The surface covered by the binder ran from a short helix and its flanking loops, bearing phenylalanines and aspartates, to a largely hydrophobic loop and strand with accessible backbone. It belonged to a glycosyl transferase family 28 C-terminal domain-containing protein from Rhodobacterales, and the binder was a helical miniprotein of 92 residues.

Target sequence: MLAVRGCVETAPEIAISEPDPELNFVRGYRNAADECQLVGETAFTVDFLDYAADLVACPTGSEAMASLMAETGALVITQTNSFSLFSIPYR

Starting binder sequence: PSFEEIKKLKEKSREERIETLIRWLREILAEGVEGVPNSREAKKVIGLAMMLLQRDPDMAEAAMRIWEAYGAGDIRRVIELQIEALERLRAQ

This is the structural model for those sequences.
């Protein structure tokens, strides 16, 4: 059962909700509790960064992702294993 | 393409960026899309094409269709639709 050490409830939360290594989370985007995270620069993300926009990662399929899309109109530009990324212009 | 080459895309003119993205996308198709999930370079190329097309008002319907294929996991179709849309944009 515990398997998990990487699997089932067991394995907690960490095993299925890994921080993807390509991403550097700065803070919750809309507020501190937001599951969508403002993303900083890494070798992967540097080319998606735009001084006139925020790069935001939401857990793929989450309600936070759905609400971000509804509020901003943004569409996914890329995905990592567990997150979908959006470029959201300021203003 | 390498990360360094991809970084230089921002220094190119819009027409040069479109041409370069078309070439890289065709290279990804030719090599086979099964490697895309494990290639950060391929993901960057596809993502940059997504951003360019999403921000062009003349390509709004194309961007929506590409996003739908992306959500369905159809990587080959994503790339094919991106090339088609970029070629239309280039022809304008």
């Amino acid at each position: 059962m515990l398997a998990v050490r990487g699997c089932v409830e067991t394995a907690p939360e960490i095993a299925i909700s890994e921080p993807d290594p390509e991403l550097n989370f700065v803070r919750g985007y809309r507020n501190a509790a937001d599951e969508c995270q403002l993303v900083g620069e890494t070798a992967f993300t540097v080319d998606f960064l735009d001084y006139a926009a925020d790069l935001v990662a939401c857990p793929t399929g989450s309600e936070a992702m759905a609400s971000l899309m509804a509020e901003t109109g943004a569409l996914v530009i890329t995905q990592t294993n567990s997150f979908s990324l959006f470029s959201i212009p300021y203003r | 393409p390498s990360f360094e080459e991809i970084k230089k895309l921002k220094e190119k003119s819009r027409e040069e960026r479109i041409e370069t993205l078309i070439r890289w996308l065709r290279e990804i198709l030719a090599e086979g899309v099964e490697g895309v999930p494990n290639s950060r370079e391929a993901k960057k190329v596809i993502g940059l094409a997504m951003m360019l097309l999403q921000r062009d008002p003349d390509m709004a319907e194309a961007a929506m269709r590409i996003w739908e294929a992306y959500g369905a996991g159809d990587i080959r179709r994503v790339i094919e639709l991106q090339i088609e849309a970029l070629e239309r944009l280039r022809a304008q």

In the starting design, helix 3 of the binder lay across target Phe44, Phe48 and Ile77, while helix 4 met target Met69 and the stretch from Leu75 to Gln79. All structures and effects on binding were computed, not measured, and may be in error.

## Design 1: positions 7 and 55

With Lys7 mutated to Leu and Arg55 to Lys, the binder was predicted to bind far more weakly than the starting design. Lys7, in helix 1, had only grazed target Asp47, whereas Arg55, in helix 3, had formed a salt bridge with target Asp50. The variant could not be placed reliably on the target. Loss of the arginine seemed the likelier cause, although the mutations were not separated.

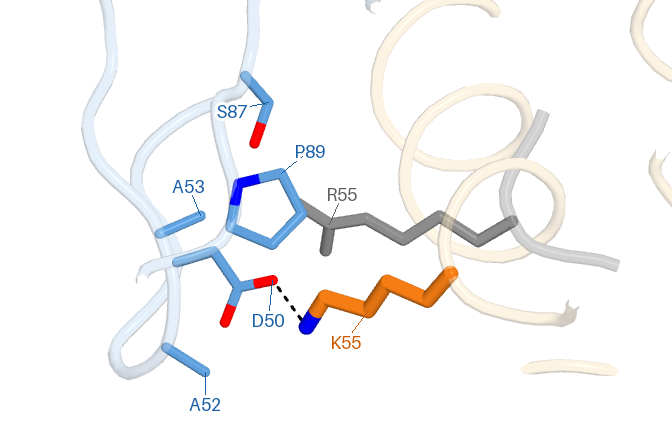
Arg55 to Lys near target Asp50 and Ser87, with the old side chain gray, the new one orange and target residues blue. Each close-up shows one of several predicted models, with close polar atoms joined by dashes; the description keeps to bonds found in a majority of the models.

## Design 2: position 67

Mutating Trp67 to Ile in helix 4 left the modelled interface about as good as before. Isoleucine retained the packing against target Leu75 and Val76 but lost that against Met69, suggesting that the large indole ring gave little net benefit. The starting design was retained.

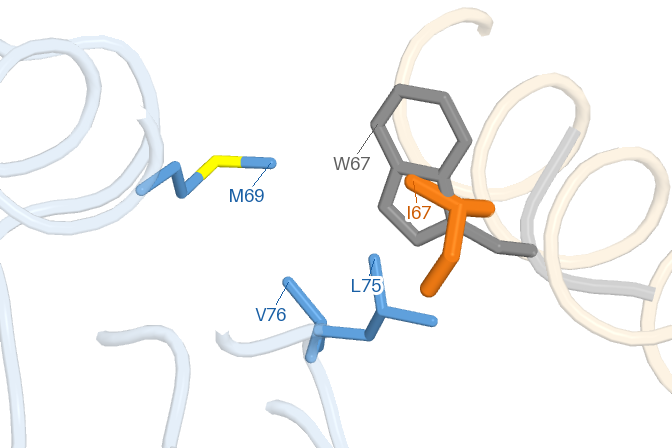
Trp67 to Ile beside target Met69, Leu75 and Val76.

## Design 3: position 44

Lys44 to His, in helix 3, was strongly disfavored by the calculation. The lysine had lain against target Phe44, Asp47 and Phe48, forming a salt bridge with that aspartate and a hydrogen bond to the backbone of target Ala43. No dependable binding mode remained with histidine, whose rigid, polar ring may have fitted poorly here.

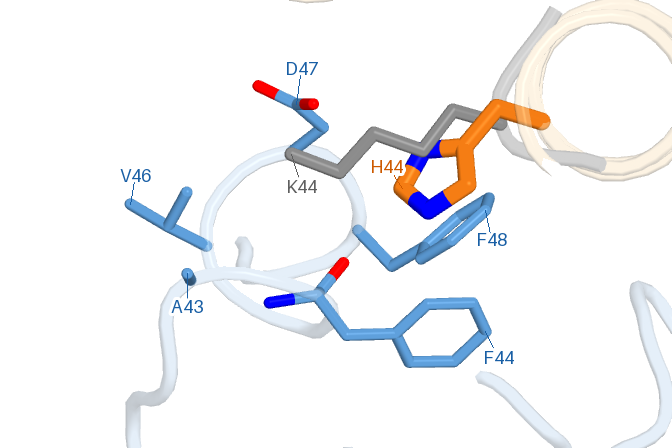
Lys44 to His among target Ala43, Phe44, Asp47 and Phe48.

## Design 4: positions 41 and 54

The design combining Glu41 to Ile with Gln54 to Glu, both in helix 3, was expected to be a much weaker binder. Glu41 had made no consistent target contact, while Gln54 had hydrogen-bonded to the backbone of target Val76. Glutamate lacks the amide's donor group, which might explain why no convincing complex emerged, but neither mutation was examined alone.

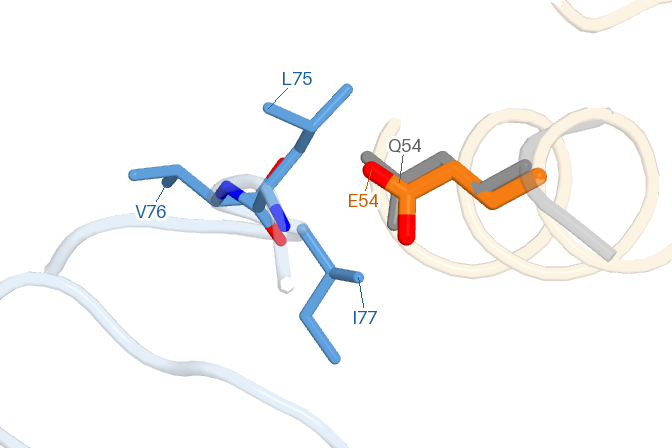
Gln54 to Glu, superimposed on the earlier pose, near target Leu75, Val76 and Ile77.

## Design 5: positions 6 and 51

When Ile6 was mutated to Trp and Met51 to Gly, the modelled interface deteriorated sharply, and the binder's placement became uncertain. Ile6, in helix 1, had scarcely reached target Asp47, but Met51 had packed against target Phe48 and Ile77. Glycine would remove that hydrophobic bridge and could destabilize helix 3, though the added tryptophan may also have contributed.

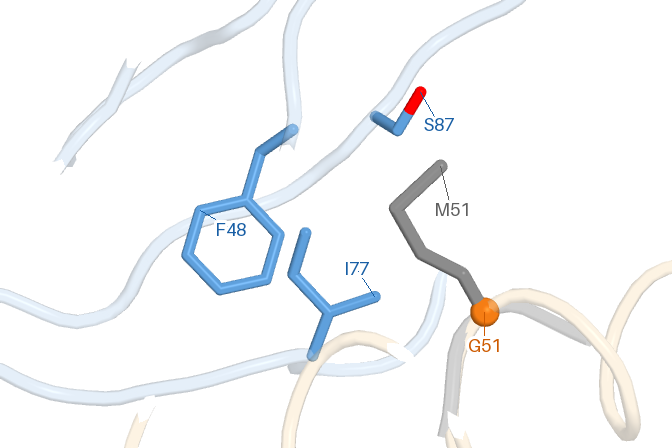
Met51 to Gly, overlaid on the earlier pose, with target Phe48, Ile77 and Ser87.

## Design 6: positions 7 and 71

Lys7 to Arg together with Gly71 to Leu was computed to be favorable, and this became the best design so far. Like the lysine, Arg7 only brushed target Asp47, and position 71 in helix 4 still lacked a persistent target contact. Binder Tyr70 exchanged its hydrogen bond to the backbone of target Gln79 for another to the same residue and lost its packing on target Thr78. These contacts did not explain the gain. Leucine may have stabilized the helix, but its effect was not isolated.

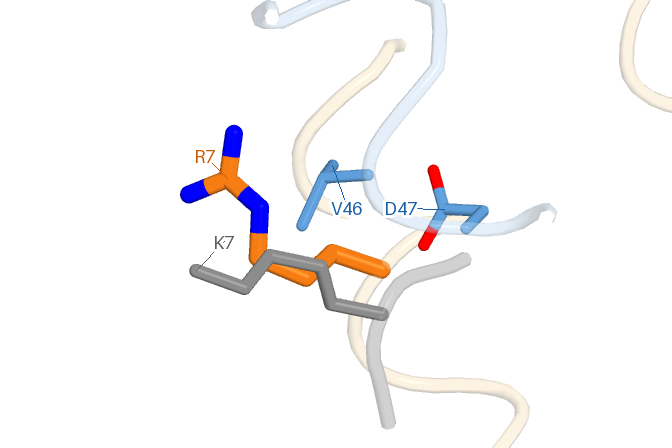
Lys7 to Arg near target Val46 and Asp47.

## Design 7: position 63

Added to design 6, Ala63 to Val was predicted to make the protein bind more weakly. Either residue at this helix 4 position made only marginal contact with target Leu75. Elsewhere, binder Gln54 gained a hydrogen bond to the Leu75 backbone, but binder Arg40 lost a salt bridge to target Glu22, and Tyr70 its hydrogen bond to target Gln79. The larger side chain may have disturbed the binder's seating indirectly.

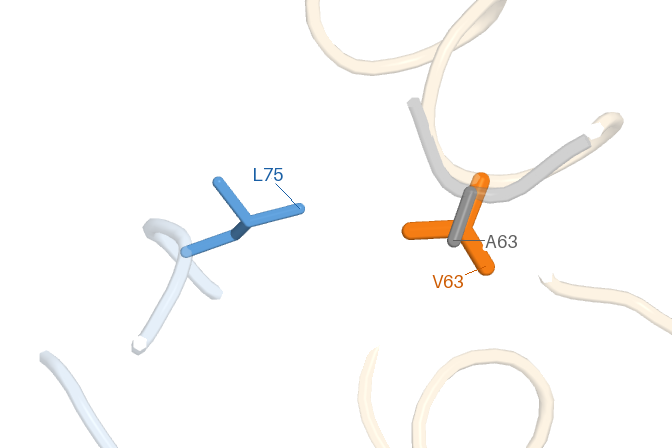
Ala63 to Val next to target Leu75.

## Design 8: position 48

The calculation disfavored Leu48 to Arg in helix 3. Leucine had packed against target Asp47 and Phe48, both of which the arginine hardly touched. Binder Phe3 also lost contact with target Ala43, and the hydrogen bonding of binder Gln54 and Tyr70 shifted. Nonpolar packing appeared more useful here than a positive charge near the aspartate.

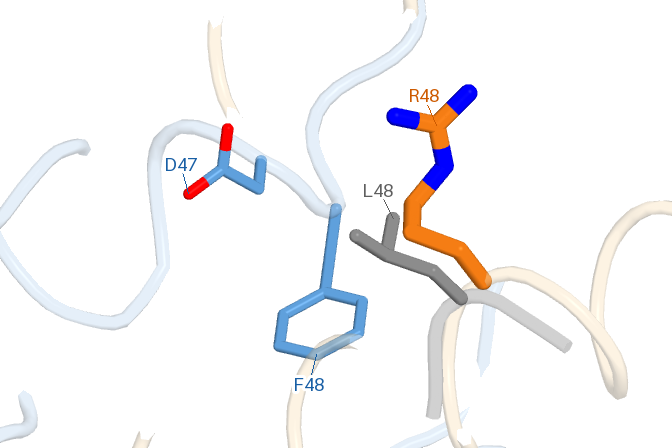
Binder Leu48 to Arg facing target Asp47 and Phe48.

## Design 9: position 48

Leu48 to Lys gave a design expected to be a weaker binder than design 6. Lysine preserved the packing on target Asp47 and Phe48 and added a hydrogen bond to the Asp47 backbone, so contacts alone did not account for the result. The cost of partly burying a charge beside an aromatic ring was one possible reason.

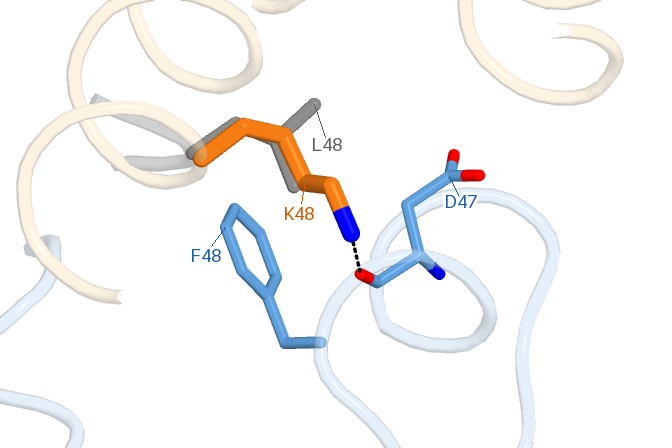
Binder Leu48 to Lys beside target Asp47 and Phe48.

## Design 10: position 55

Arg55 to Ile was computed to be highly unfavorable. In the best design so far, the arginine had paired with target Asp50 and hydrogen-bonded to target Ser87. Isoleucine could supply neither interaction, and no well-defined complex was obtained. Together with design 1, this suggested a need for arginine's reach and hydrogen-bonding capacity, perhaps beyond charge alone.

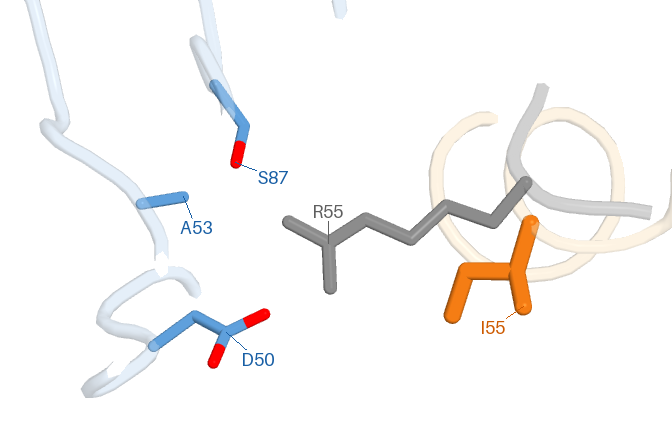
Arg55 to Ile, placed on the earlier pose, near target Asp50, Ala53 and Ser87.

## Design 11: positions 48 and 51

A binder carrying both Leu48 to Phe and Met51 to Phe was predicted to bind much more weakly. Both original residues had contacted target Phe48, with the leucine also against target Asp47 and the methionine against target Ile77 and Ser87. The variant had no reliable orientation on the target, possibly because one or both new rings crowded this patch.

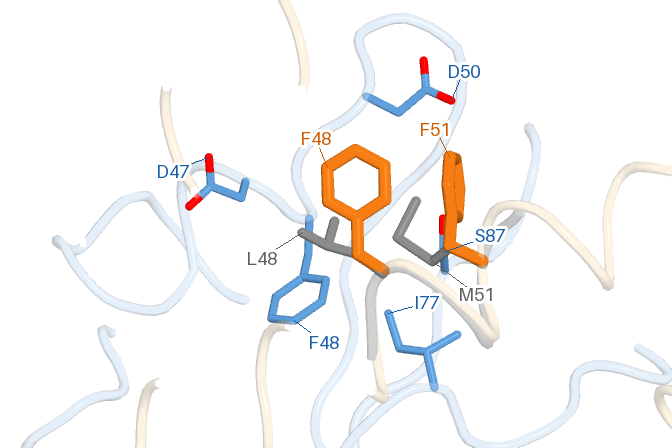
Binder Leu48 to Phe and Met51 to Phe, overlaid on the earlier pose, with target Asp47, Phe48, Ile77 and Ser87.

## Design 12: positions 44 and 50

Mutation of Lys44 to Ser and Met50 to Arg caused the modelled interface to deteriorate severely, leaving no trustworthy arrangement of the chains. Serine was probably too small to cover target Phe44 and Phe48 as lysine had, while arginine put a charge where Met50, also in helix 3, had rested on target Ile77. Either could have been responsible.

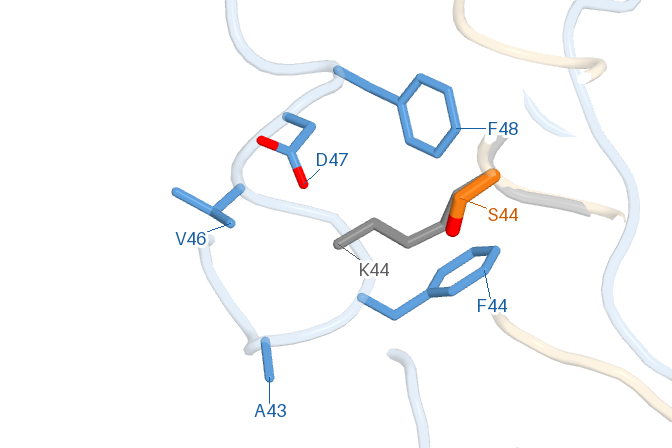
Lys44 to Ser, superimposed on the earlier pose, among target Ala43, Phe44, Asp47 and Phe48.

## Design 13: position 67

With Trp67 mutated to Asn, the binder was predicted to bind far more tightly, and it replaced design 6 as the best design so far. Tryptophan had packed on target Met69, Leu75 and Val76; asparagine kept the Leu75 contact and hydrogen-bonded to the Val76 backbone. Binder Leu71 now reached target Met69, and Tyr70 regained target Thr78, although hydrogen bonds from Arg55 to target Ser87 and from Tyr70 to target Gln79 were lost. Since isoleucine had made little difference in the starting design, the backbone hydrogen bond was a more plausible explanation than smaller size alone.

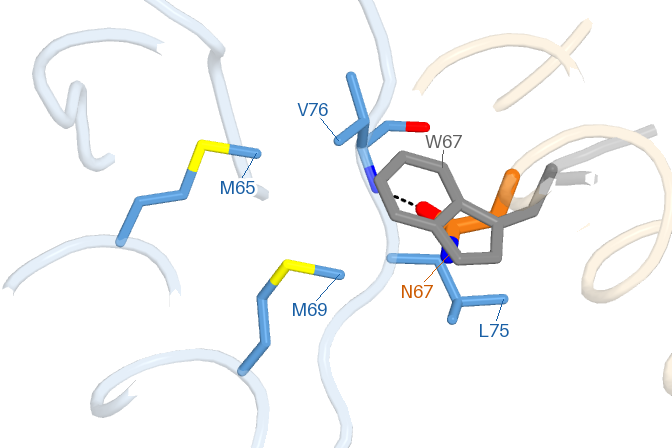
Trp67 to Asn with target Met65, Met69, Leu75 and Val76.

## Design 14: position 70

Tyr70 to Met, in helix 4, was favored by the calculation and was carried forward. Tyrosine had lain along target Val76, Ile77, Thr78 and Gln79, of which methionine contacted only Val76 and Gln79. The smaller footprint offered no clear explanation, though a flexible side chain may have settled more easily against the strand.

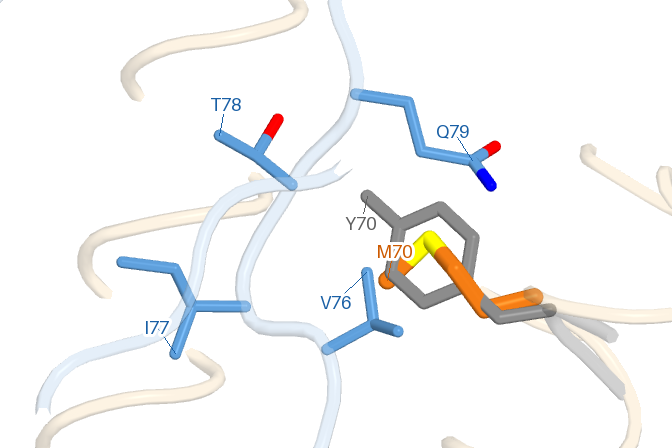
Tyr70 to Met along target Val76, Ile77, Thr78 and Gln79.

## Design 15: position 44

Lys44 to Ile was computed to be roughly neutral and was not retained. Isoleucine packed on target Phe44 and Phe48 without the lysine's salt bridge to Asp47 or hydrogen bond to Ala43, and binder Phe3 lost its contacts with target Ala43 and Phe44. Set against histidine and serine, which were tried in earlier backgrounds, this implied that aliphatic contact with the phenylalanines mattered more than charge.

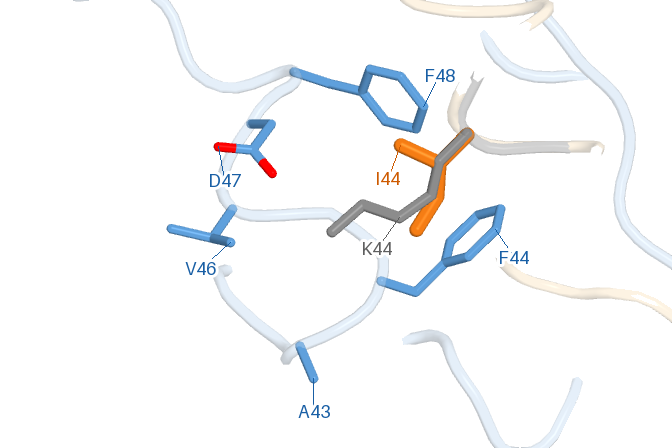
Lys44 to Ile beside target Ala43, Phe44, Asp47 and Phe48.

## Design 16: positions 3 and 67

Phe3 to Met combined with Asn67 to Met was expected to yield a weaker binder than design 14. In helix 1, Met3 kept contact with target Ala43 but not Phe44. Met67 packed on target Met69, Leu75 and Val76 but gave up the backbone hydrogen bond. Either loss might have outweighed the new salt bridge from binder Lys43 to target Glu22 and the added contact of binder Met70 with target Ile77.

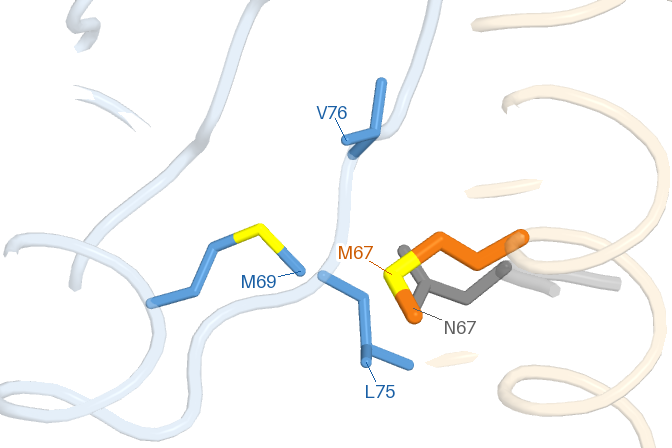
Asn67 to Met near target Met69, Leu75 and Val76.

## Design 17: position 63

On mutation of Ala63 to Gln, the modelled interface deteriorated greatly. Glutamine, like alanine, merely skimmed target Leu75, while binder Met50 lost its packing on that residue and binder Met70 gained contact with target Ile77. These modest shifts did not explain so large an effect, but, as with valine, the position appeared to have little room for a larger residue.

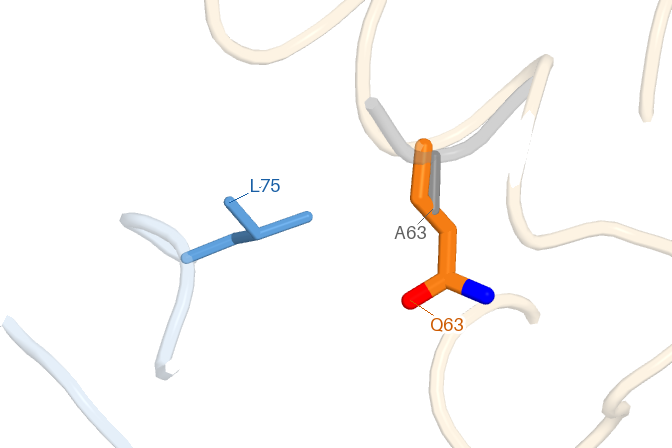
Ala63 to Gln next to target Leu75.

## Design 18: positions 67 and 70

The pairing of Asn67 to Trp with Met70 to Trp was heavily disfavored by the calculation. Trp67 contacted target Met69 and Leu75 without asparagine's hydrogen bond to Val76, and Trp70 added target Thr78 to the methionine's contacts. Binder Gln54 gained packing on Leu75 and a bond to the Val76 backbone, while binder Met50 lost Leu75. Reversal of the mutation in design 13 may have sufficed, so the role of Trp70 remained unresolved.

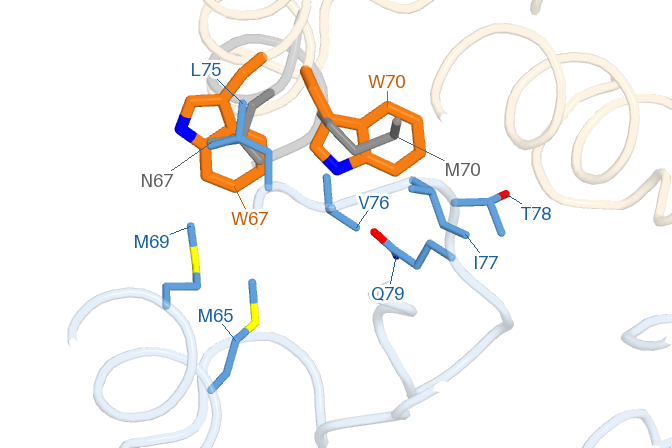
Asn67 to Trp and Met70 to Trp with target Met69, Leu75, Val76, Thr78 and Gln79.

## The preferred interface

Design 14 was the best overall and was predicted to bind far more tightly than the starting design. It carried Lys7 to Arg, Trp67 to Asn, Tyr70 to Met and Gly71 to Leu.

Final binder sequence: PSFEEIRKLKEKSREERIETLIRWLREILAEGVEGVPNSREAKKVIGLAMMLLQRDPDMAEAAMRINEAMLAGDIRRVIELQIEALERLRAQ

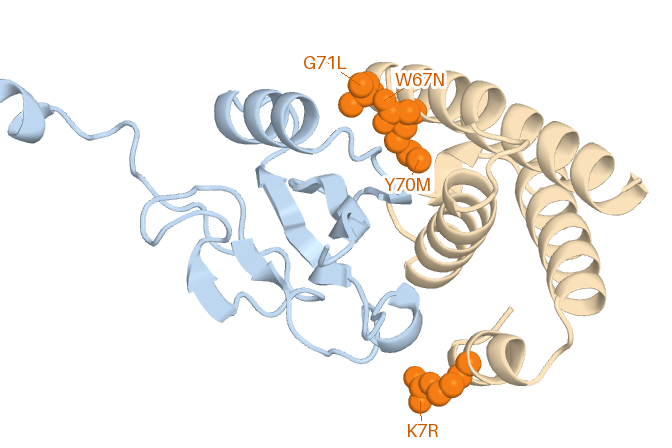
The final complex, with the target pale blue, the binder pale orange and side chains that differ from the start as orange spheres.

The predictions favored a binder whose helix 3 covered target Phe44, Phe48 and Ile77 with non-aromatic side chains: lysine or isoleucine at position 44, leucine at 48 and methionines at 50 and 51, although the methionines were changed only in double mutants. Beside this patch, they favored arginine at 55 to pair with target Asp50. On helix 4, the preferred residues were a small alanine at 63, asparagine at 67 to hydrogen-bond with the target Val76 backbone, and methionine at 70. Binder Leu71 lay against target Met69, though its benefit was never separated from that of Arg7. The calculations argued against histidine at binder position 44, positive charge at 48, loss of the arginine at 55, larger residues at 63, and trading the backbone hydrogen bond at 67 for hydrophobic bulk.